Designing a nanobody against a viral ankyrin repeat domain protein

Target, an ankyrin repeat domain protein from an unclassified virus: MSAVQAIDAKKPLTTWDCTLAAEKGDLDQLRRLIDQGCPHNESASCQAAWRGDLATLQYLQAQGCAWTESTSAFAVAGNHFEALKWLVSQGCPIGMTTLNEVMAQNNTEMTLWVRNRIRSALQ

Starting nanobody, numbered sequentially: QVQLQESGGGLVQPGGSLRLSCAASGRISSNSRMSWFRQAPGKEREFVATAVGGAGITFYADSVQGRFTVSRDNAKNTVYLQMNSLKPEDTAVYYCAITNLLRGGDVLDYWGQGTQVTVSS

Backbone model:
Amino acid sequence: MSAVQAIDAKKPLTTWDCTLAAEKGDLDQLRRLIDQGCPHNESASCQAAWRGDLATLQYLQAQGCAWTESTSAFAVAGNHFEALKWLVSQGCPIGMTTLNEVMAQNNTEMTLWVRNRIRSALQ
Amino acid sequence: QVQLQESGGGLVQPGGSLRLSCAASGRISSNSRMSWFRQAPGKEREFVATAVGGAGITFYADSVQGRFTVSRDNAKNTVYLQMNSLKPEDTAVYYCAITNLLRGGDVLDYWGQGTQVTVSS
């Protein structure tokens, strides 16, 4: 704790600090950063989604971290169908960015699921 | 097993442009993250831009948003960084990195050797 804080204490915390913790799957570090007032944006949730890391996604949701369509698309990019379904069930946006990514991943089941969700949302 | 080779660095005047390339040898998964970082003398390495996934979803550091564009060509295992409206503050060694997800949630990073970008009158 304190040695890591001393290394980082010379500069302000940025959204990348939270994003990197999420990218590494270091939920303990992410909690410490947010307790210190580290700013966060959708990039942290995107990295957790890319990892398929539901525990981190749930924590970030509880902290009010922003989700965008990119968050859903990152779950697809990481090939995490369960994370994608959970995100959408919690209101995470889904649209053309997500569809383009799932088609690029050549995953038929996920593609059909995404297409159906987007079609339903447009109606 | 993945080896990265950056190219395209050089000396440019403020307001100028450069295009960096990073070619990877070996197999690169479509779900990998291909990123650019930079390190100025006496400073810590900092994130610049990333491209993720088969369609190339992108994110940028605030300091380069609107000036730099990252893209990836998965068929060529190559990531590019188009740098426009360059400023002296962009002077740094630019590193390419590829991050793969491993089973169990760990990540495996591969780094290039870096290419120097100098923005000076």
């Amino acid at each position: 704790m304190s040695a890591v804080q001393a290394i980082d204490a010379k500069k302000p915390l940025t959204t990348w600090d939270c994003t990197l913790a999420a990218e590494k799957g270091d939920l303990d570090q992410l909690r410490r950063l947010i307790d210190q007032g580290c700013p966060h944006n959708e990039s942290a949730s995107c990295q957790a989604a890319w990892r398929g890391d539901l525990a981190t996604l749930q924590y970030l949701q509880a902290q009010g971290c922003a989700w965008t369509e990119s968050t859903s698309a990152f779950a697809v990019a990481g090939n995490h169908f369960e994370a994608l379904k959970w995100l959408v069930s919690q209101g995470c946006p889904i649209g053309m960015t997500t569809l383009n990514e799932v088609m690029a991943q050549n995953n038929t089941e996920m593609t059909l699921w995404v297409r159906n969700r987007i079609r339903s949302a447009l109606q | 097993q993945v080896q990265l080779q950056e190219s395209g660095g050089g000396l440019v005047q403020p307001g100028g442009s450069l295009r960096l390339s990073c070619a990877a040898s070996g197999r690169i998964s479509s779900n990998s993250r291909m990123s650019w970082f930079r390190q100025a003398p006496g400073k810590e390495r900092e994130f610049v831009a990333t491209a993720v996934g088969g369609a190339g979803i992108t994110f940028y550091a605030d300091s380069v948003q609107g000036r730099f564009t990252v893209s990836r060509d998965n068929a060529k295992n190559t990531v590019y960084l188009q740098m426009n409206s360059l400023k002296p503050e962009d002077t740094a060694v630019y590193y390419c990195a590829i991050t793969n997800l491993l089973r169990g949630g760990d990540v495996l990073d591969y780094w290039g050797q870096g290419t120097q970008v100098t923005v000076s009158s």

All structures and binding effects described here are predicted, not measured.

Problem. Binder Ser32 grazes target Trp50, Leu101 rests against target Trp50 and Arg51, and Asp109 forms a salt bridge with target Lys24 near the like-charged Glu23. What does S32L+L101S+D109L do?

Solution. The prediction is about level, so the starting design remains the baseline. The new residues make little contact, but the binder shifts, bringing its Leu102 against target Trp16 and Glu23. Gains may offset losses.

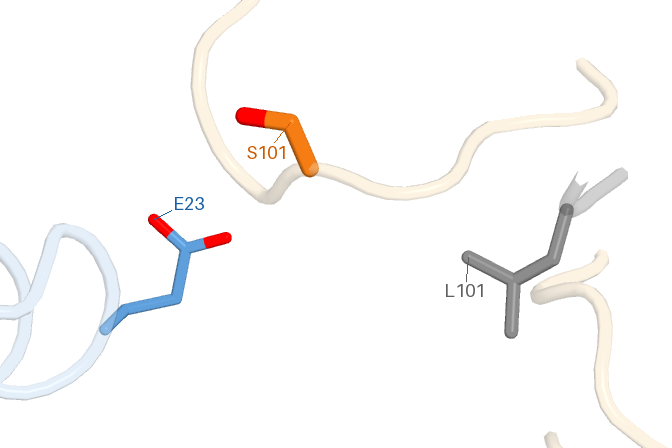
L101S near target Glu23, with the old binder laid onto the new pose (old side chain gray, new orange, target blue). In every panel, a dashed line is a polar contact in that particular model; the text goes by what most predictions agree on, which may be fewer bonds.

Problem. In the binder's CDR2 loop, Val52 touches target Phe74, Gly54's backbone hydrogen-bonds to target Glu101, and Ile57 lies against target Ala73, Phe74 and Glu101. How does V52L+G54V+I57P fare?

Solution. It underperforms badly in silico, with no reliable pose to inspect. Proline may distort the loop, but no single mutation can be blamed.

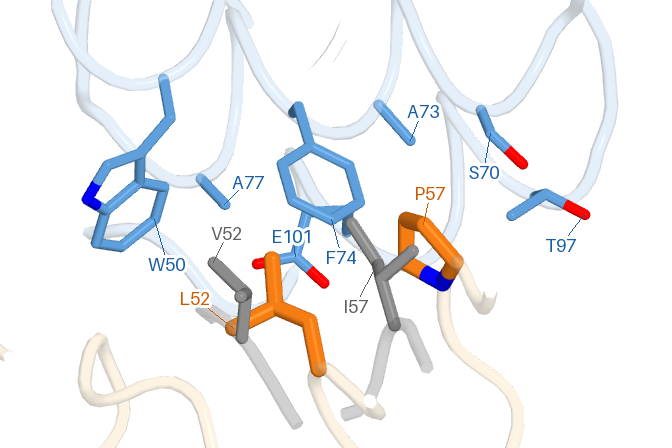
I57P and V52L around target Ala73, Phe74, Ala77 and Glu101.

Problem. Arg33 in CDR1 forms a salt bridge with target Glu23, hydrogen-bonds to target Gln47 and leans on target Trp50. What follows from R33Q?

Solution. It comes out far ahead in the prediction and becomes the baseline. Gln33 gives up the salt bridge but keeps the other two interactions, while binder Val52 reaches target Ala77. A shorter, neutral side chain probably fits more easily while still hydrogen-bonding.

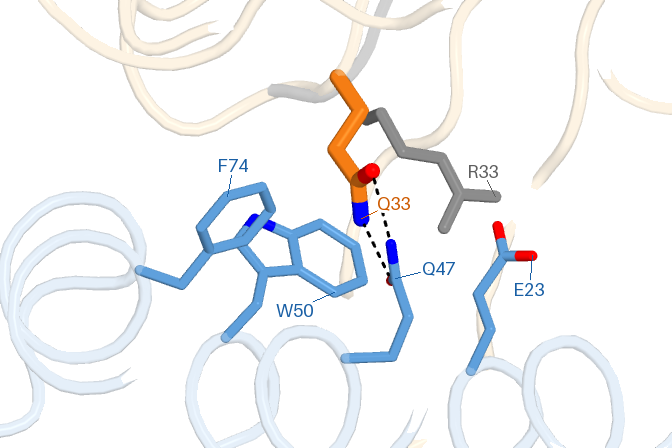
R33Q among target Glu23, Gln47, Trp50 and Phe74.

Problem. Binder Asn100, in CDR3, only brushes target Trp50. What about N100Y?

Solution. The computed result hardly moves, and the baseline stands. Tyrosine also just brushes Trp50, so its ring apparently finds nothing to stack on.

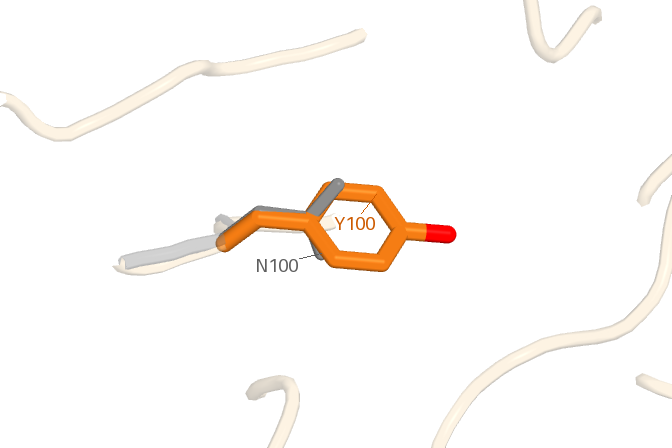
N100Y, with no target residue close enough to draw.

Problem. Binder Gly53 skims target Ala77 and Glu101, Ile57 covers target Ala73, Phe74 and Glu101, and Val107 meets target Lys24 and Trp50. Where does G53Y+I57L+V107S land?

Solution. Far behind in the prediction. Leu57 keeps the same partners, but Tyr53 and Ser107 make only faint contact, and binder Gly54 loses its hydrogen bond to target Glu101. That loss and the reduced CDR3 packing may both contribute.

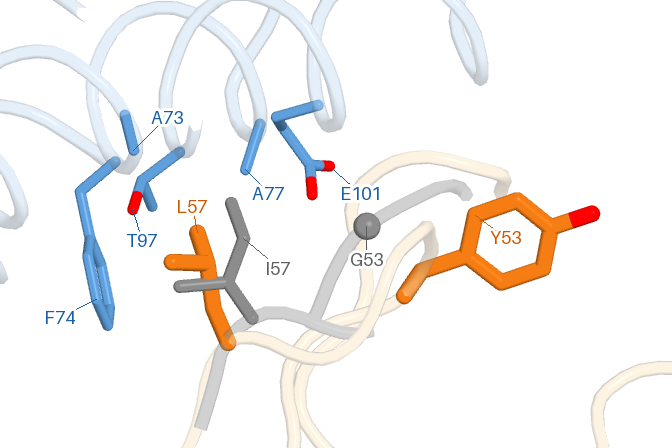
I57L and G53Y near target Ala73, Phe74, Ala77 and Glu101.

Problem. Binder Gly54 holds target Glu101 through a backbone hydrogen bond. What does G54V do alone?

Solution. It outperforms the baseline in silico and is carried forward. Val54 keeps the bond and adds packing against target Ala104 and Gln105. Covering more of this helix seems to outweigh losses elsewhere, including binder Glu44's salt bridge to target Lys11. A useful mutation can thus hide inside a losing combination.

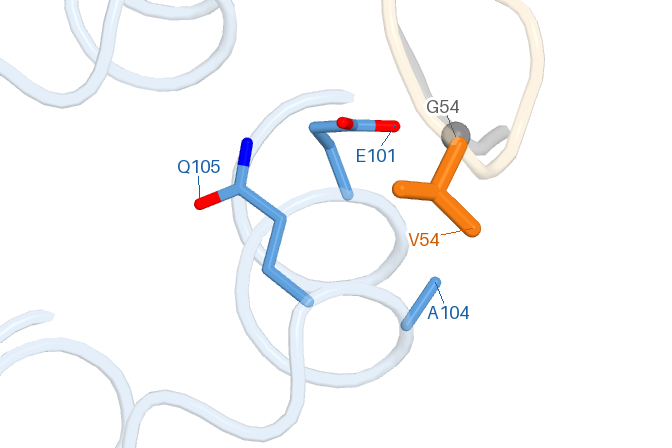
G54V beside target Glu101, Ala104 and Gln105.

Problem. Binder Asn100 still sits at the fringe of target Trp50. How does N100L compare?

Solution. It roughly ties in silico and is not kept. Leucine remains peripheral, and binder Glu44 regains its salt bridge to target Lys11 without evident benefit.

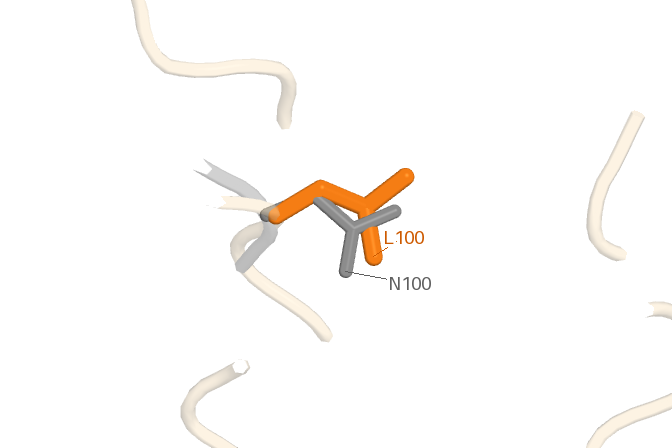
N100L, with no target residue in drawing range.

Problem. Binder Val52 nestles against target Phe74 and Ala77. What happens with the similarly shaped V52T?

Solution. The design comes out behind in the prediction. Thr52 retains only Phe74, and binder Val54 trades target Glu101, Ala104 and Gln105 for Ala73 and Phe74. A hydroxyl probably suits this nonpolar patch less well than a methyl group.

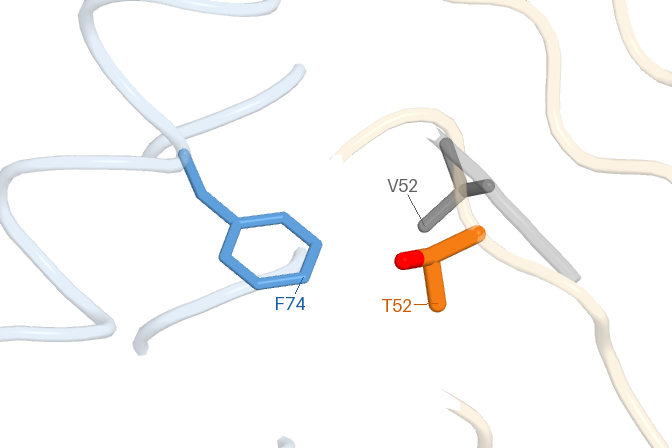
V52T at target Phe74, with the old binder laid onto the new pose.

Problem. Binder Gln33 hydrogen-bonds to target Gln47 and rests on target Trp50. What is the effect of Q33P?

Solution. It falls far behind in the prediction, and the binder cannot be placed with confidence. Proline lacks glutamine's hydrogen-bonding side chain and restricts the backbone, and either could explain the drop.

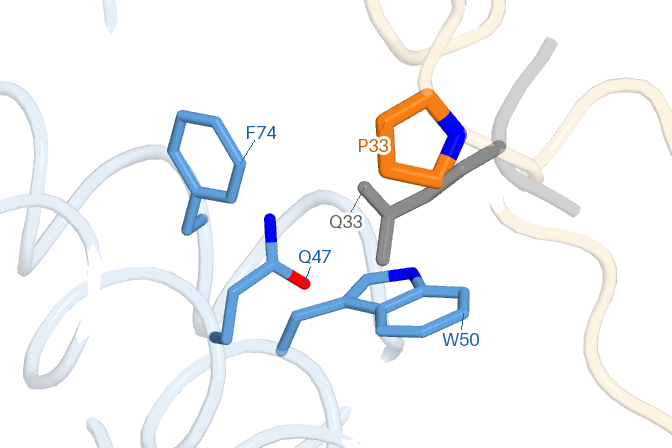
Q33P with target Gln47, Trp50 and Phe74.

Problem. Binder Ile57 contacts target Ala73, Phe74 and Glu101, Leu101 contacts target Trp50 and Arg51, and Val107 now only skims target Glu23, Lys24, Trp50 and Arg51. How does I57L+L101M+V107H do?

Solution. It underperforms by a wide margin in silico. Leu57 and Met101 keep their partners and His107 hydrogen-bonds to target Arg51, so the contacts do not explain the result. Both designs containing I57L fare badly, which casts suspicion on it without isolating it.

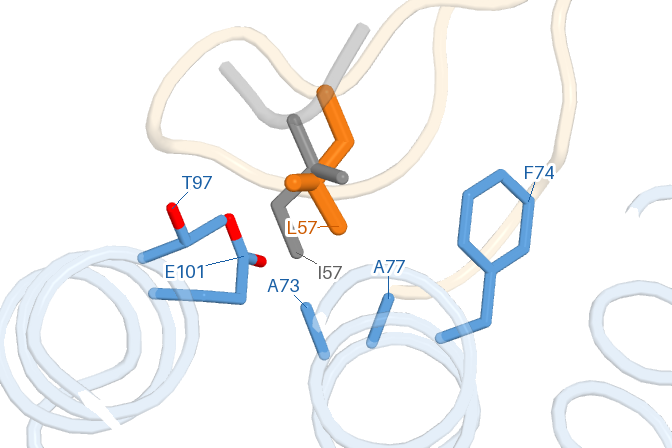
I57L against target Ala73, Phe74 and Glu101.

Problem. Binder Leu101 lies across target Trp50 and Arg51. What does L101G bring?

Solution. The design underperforms in silico. Glycine scarcely reaches Trp50 and leaves Arg51, suggesting that leucine's nonpolar bulk usefully covers these large side chains.

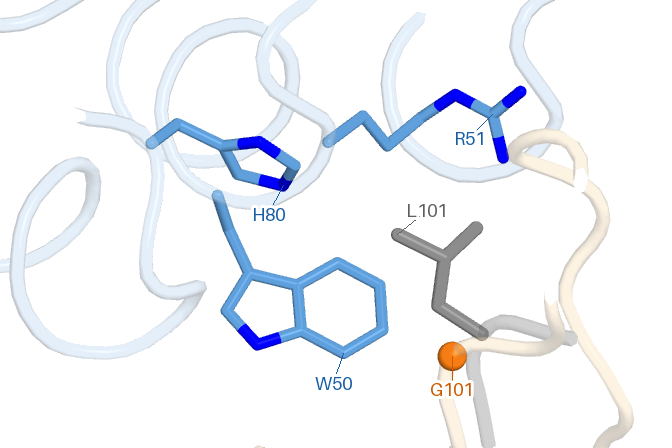
L101G near target Trp50, Arg51 and His80.

Problem. Binder Asn31 makes a backbone hydrogen bond to target Trp50, Phe59 touches target Glu42, Ser43, Cys46 and Phe74, and Leu108 has no lasting partner. What comes of N31Q+F59M+L108Q?

Solution. It comes out ahead in the prediction, and all three mutations join the baseline. Gln31 keeps the backbone bond, Met59 exchanges target Glu42 for Gln47, and Gln108 stays unengaged. This design alone cannot assign the credit.

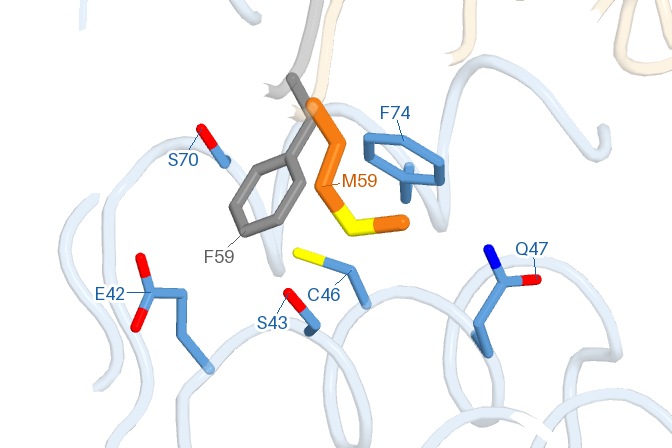
F59M among target Glu42, Ser43, Cys46, Gln47 and Phe74.

Problem. Binder Met59 sits against target Ser43, Cys46, Gln47 and Phe74. What does the reversal M59F show?

Solution. The two are about even in silico, so methionine stays. Phenylalanine recovers its earlier contacts, and either side chain seems to fit. The previous gain therefore probably owes more to N31Q, L108Q or both, though their contacts do not reveal why.

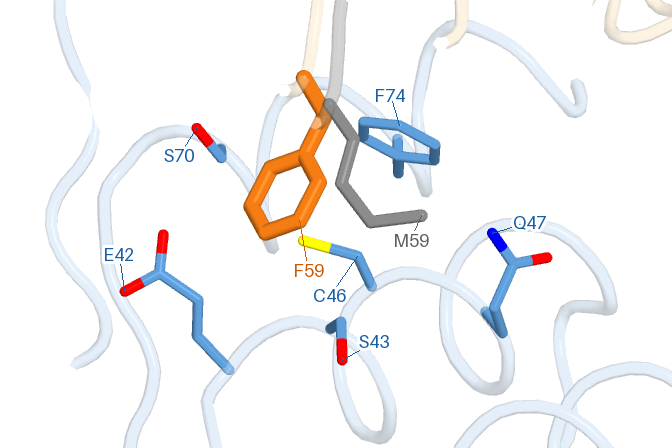
M59F among target Glu42, Ser43, Cys46, Gln47 and Phe74.

Problem. Binder Gly56 lightly touches target Glu101. How does G56L fare?

Solution. The prediction is essentially unchanged, and glycine stays. Leucine makes the same faint contact, so its extra bulk apparently goes unused.

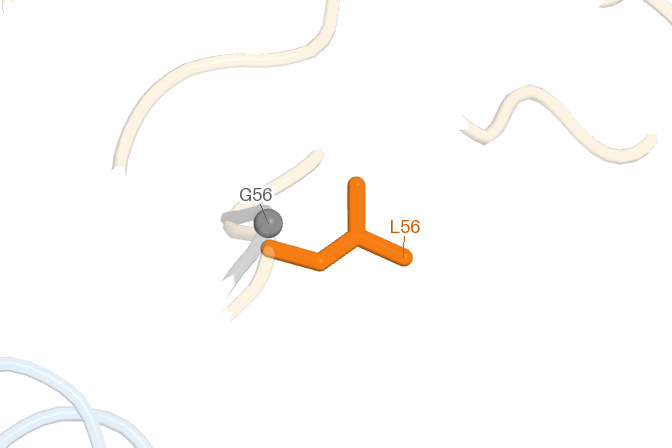
G56L, with no target residue near enough to show.

Problem. Binder Asn100 makes only glancing contact with target Trp50. What about the branched side chain of N100V?

Solution. It draws level in silico and is set aside. Like tyrosine and leucine, valine hardly reaches Trp50, suggesting that this position contributes little.

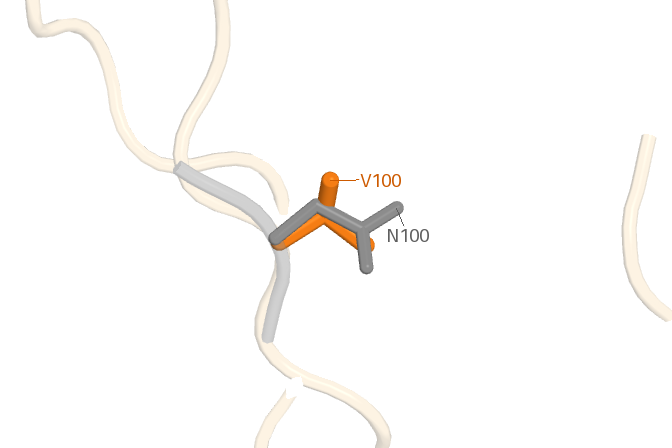
N100V, with no target residue close enough to appear.

Problem. Binder Gln31 and Ala55 make backbone hydrogen bonds to target Trp50 and Glu101 respectively, while Val52 contacts target Phe74 and Ala77. Where does Q31E+V52M+A55H land?

Solution. Behind the baseline in the prediction. Both bonds survive, Met52 adds target Trp50, and His55 adds target Asn100 and Ala104, while binder Val54 loses target Gln105. Crowding or the new charge may cost more than the added contacts return.

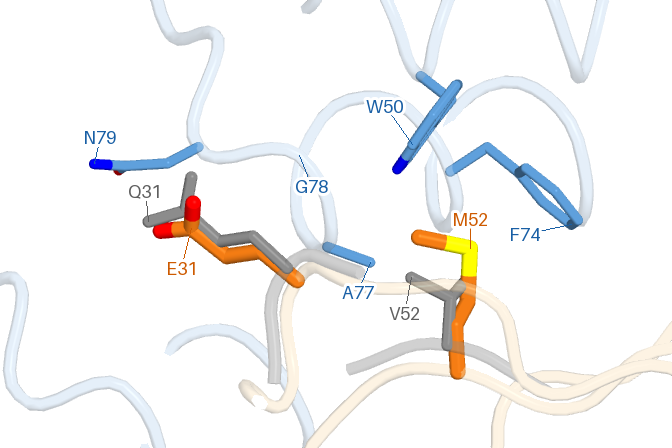
V52M and Q31E near target Trp50, Phe74, Ala77 and Asn79.

Problem. Binder Val54 engages target Glu101, Ala104 and Gln105, while binder Thr58 and Asn100 graze target Phe74 and Trp50 respectively. What does V54I+T58Y+N100W do?

Solution. It roughly matches the baseline in silico and is not adopted. Ile54 reproduces valine's interactions and both aromatic rings stay marginal, which probably explains the tie.

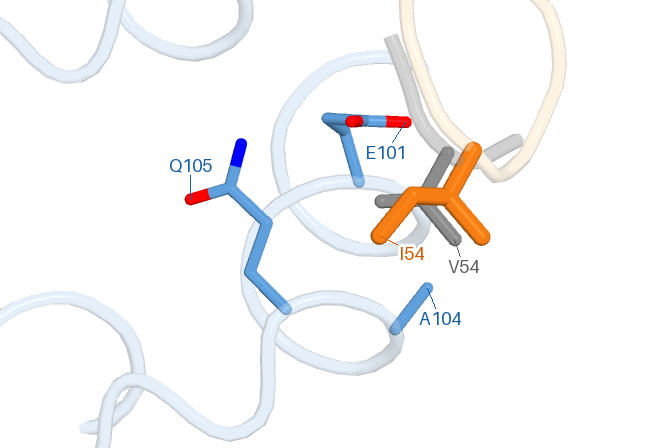
V54I beside target Glu101, Ala104 and Gln105.

The best design carries N31Q+R33Q+G54V+F59M+L108Q. It far outperforms the start in silico, and its interface is predicted with confidence.

Final sequence: QVQLQESGGGLVQPGGSLRLSCAASGRISSQSQMSWFRQAPGKEREFVATAVGVAGITMYADSVQGRFTVSRDNAKNTVYLQMNSLKPEDTAVYYCAITNLLRGGDVQDYWGQGTQVTVSS

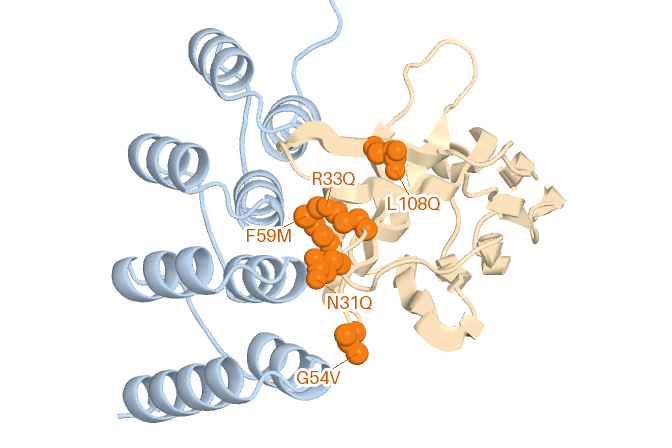
The final complex, with the target pale blue, the binder pale orange and side chains that differ from the start as orange spheres.

What, then, does this target want? The predictions favor glutamine at binder position 33, hydrogen-bonding to target Gln47 beside Trp50. In CDR2 they favor compact, branched, nonpolar side chains: Val52 and Ile57 around target Phe74, and valine or apparently isoleucine at 54 against target Ala104 and Gln105, with the backbone bonds to target Glu101 intact. Binder position 59 accepts methionine or phenylalanine, and Leu101 supplies useful bulk over target Trp50 and Arg51. Binder Gln31 and Gln108 are worth keeping together, while framework Phe37 and Phe47 cover target Trp16 but remain untested.

The predictions disfavor proline at binder position 33, polar threonine at 52 and glycine at 101, and they suggest caution in replacing Ile57. The substitutions tried at the binder's peripheral positions 56 and 100 bring no predicted gain.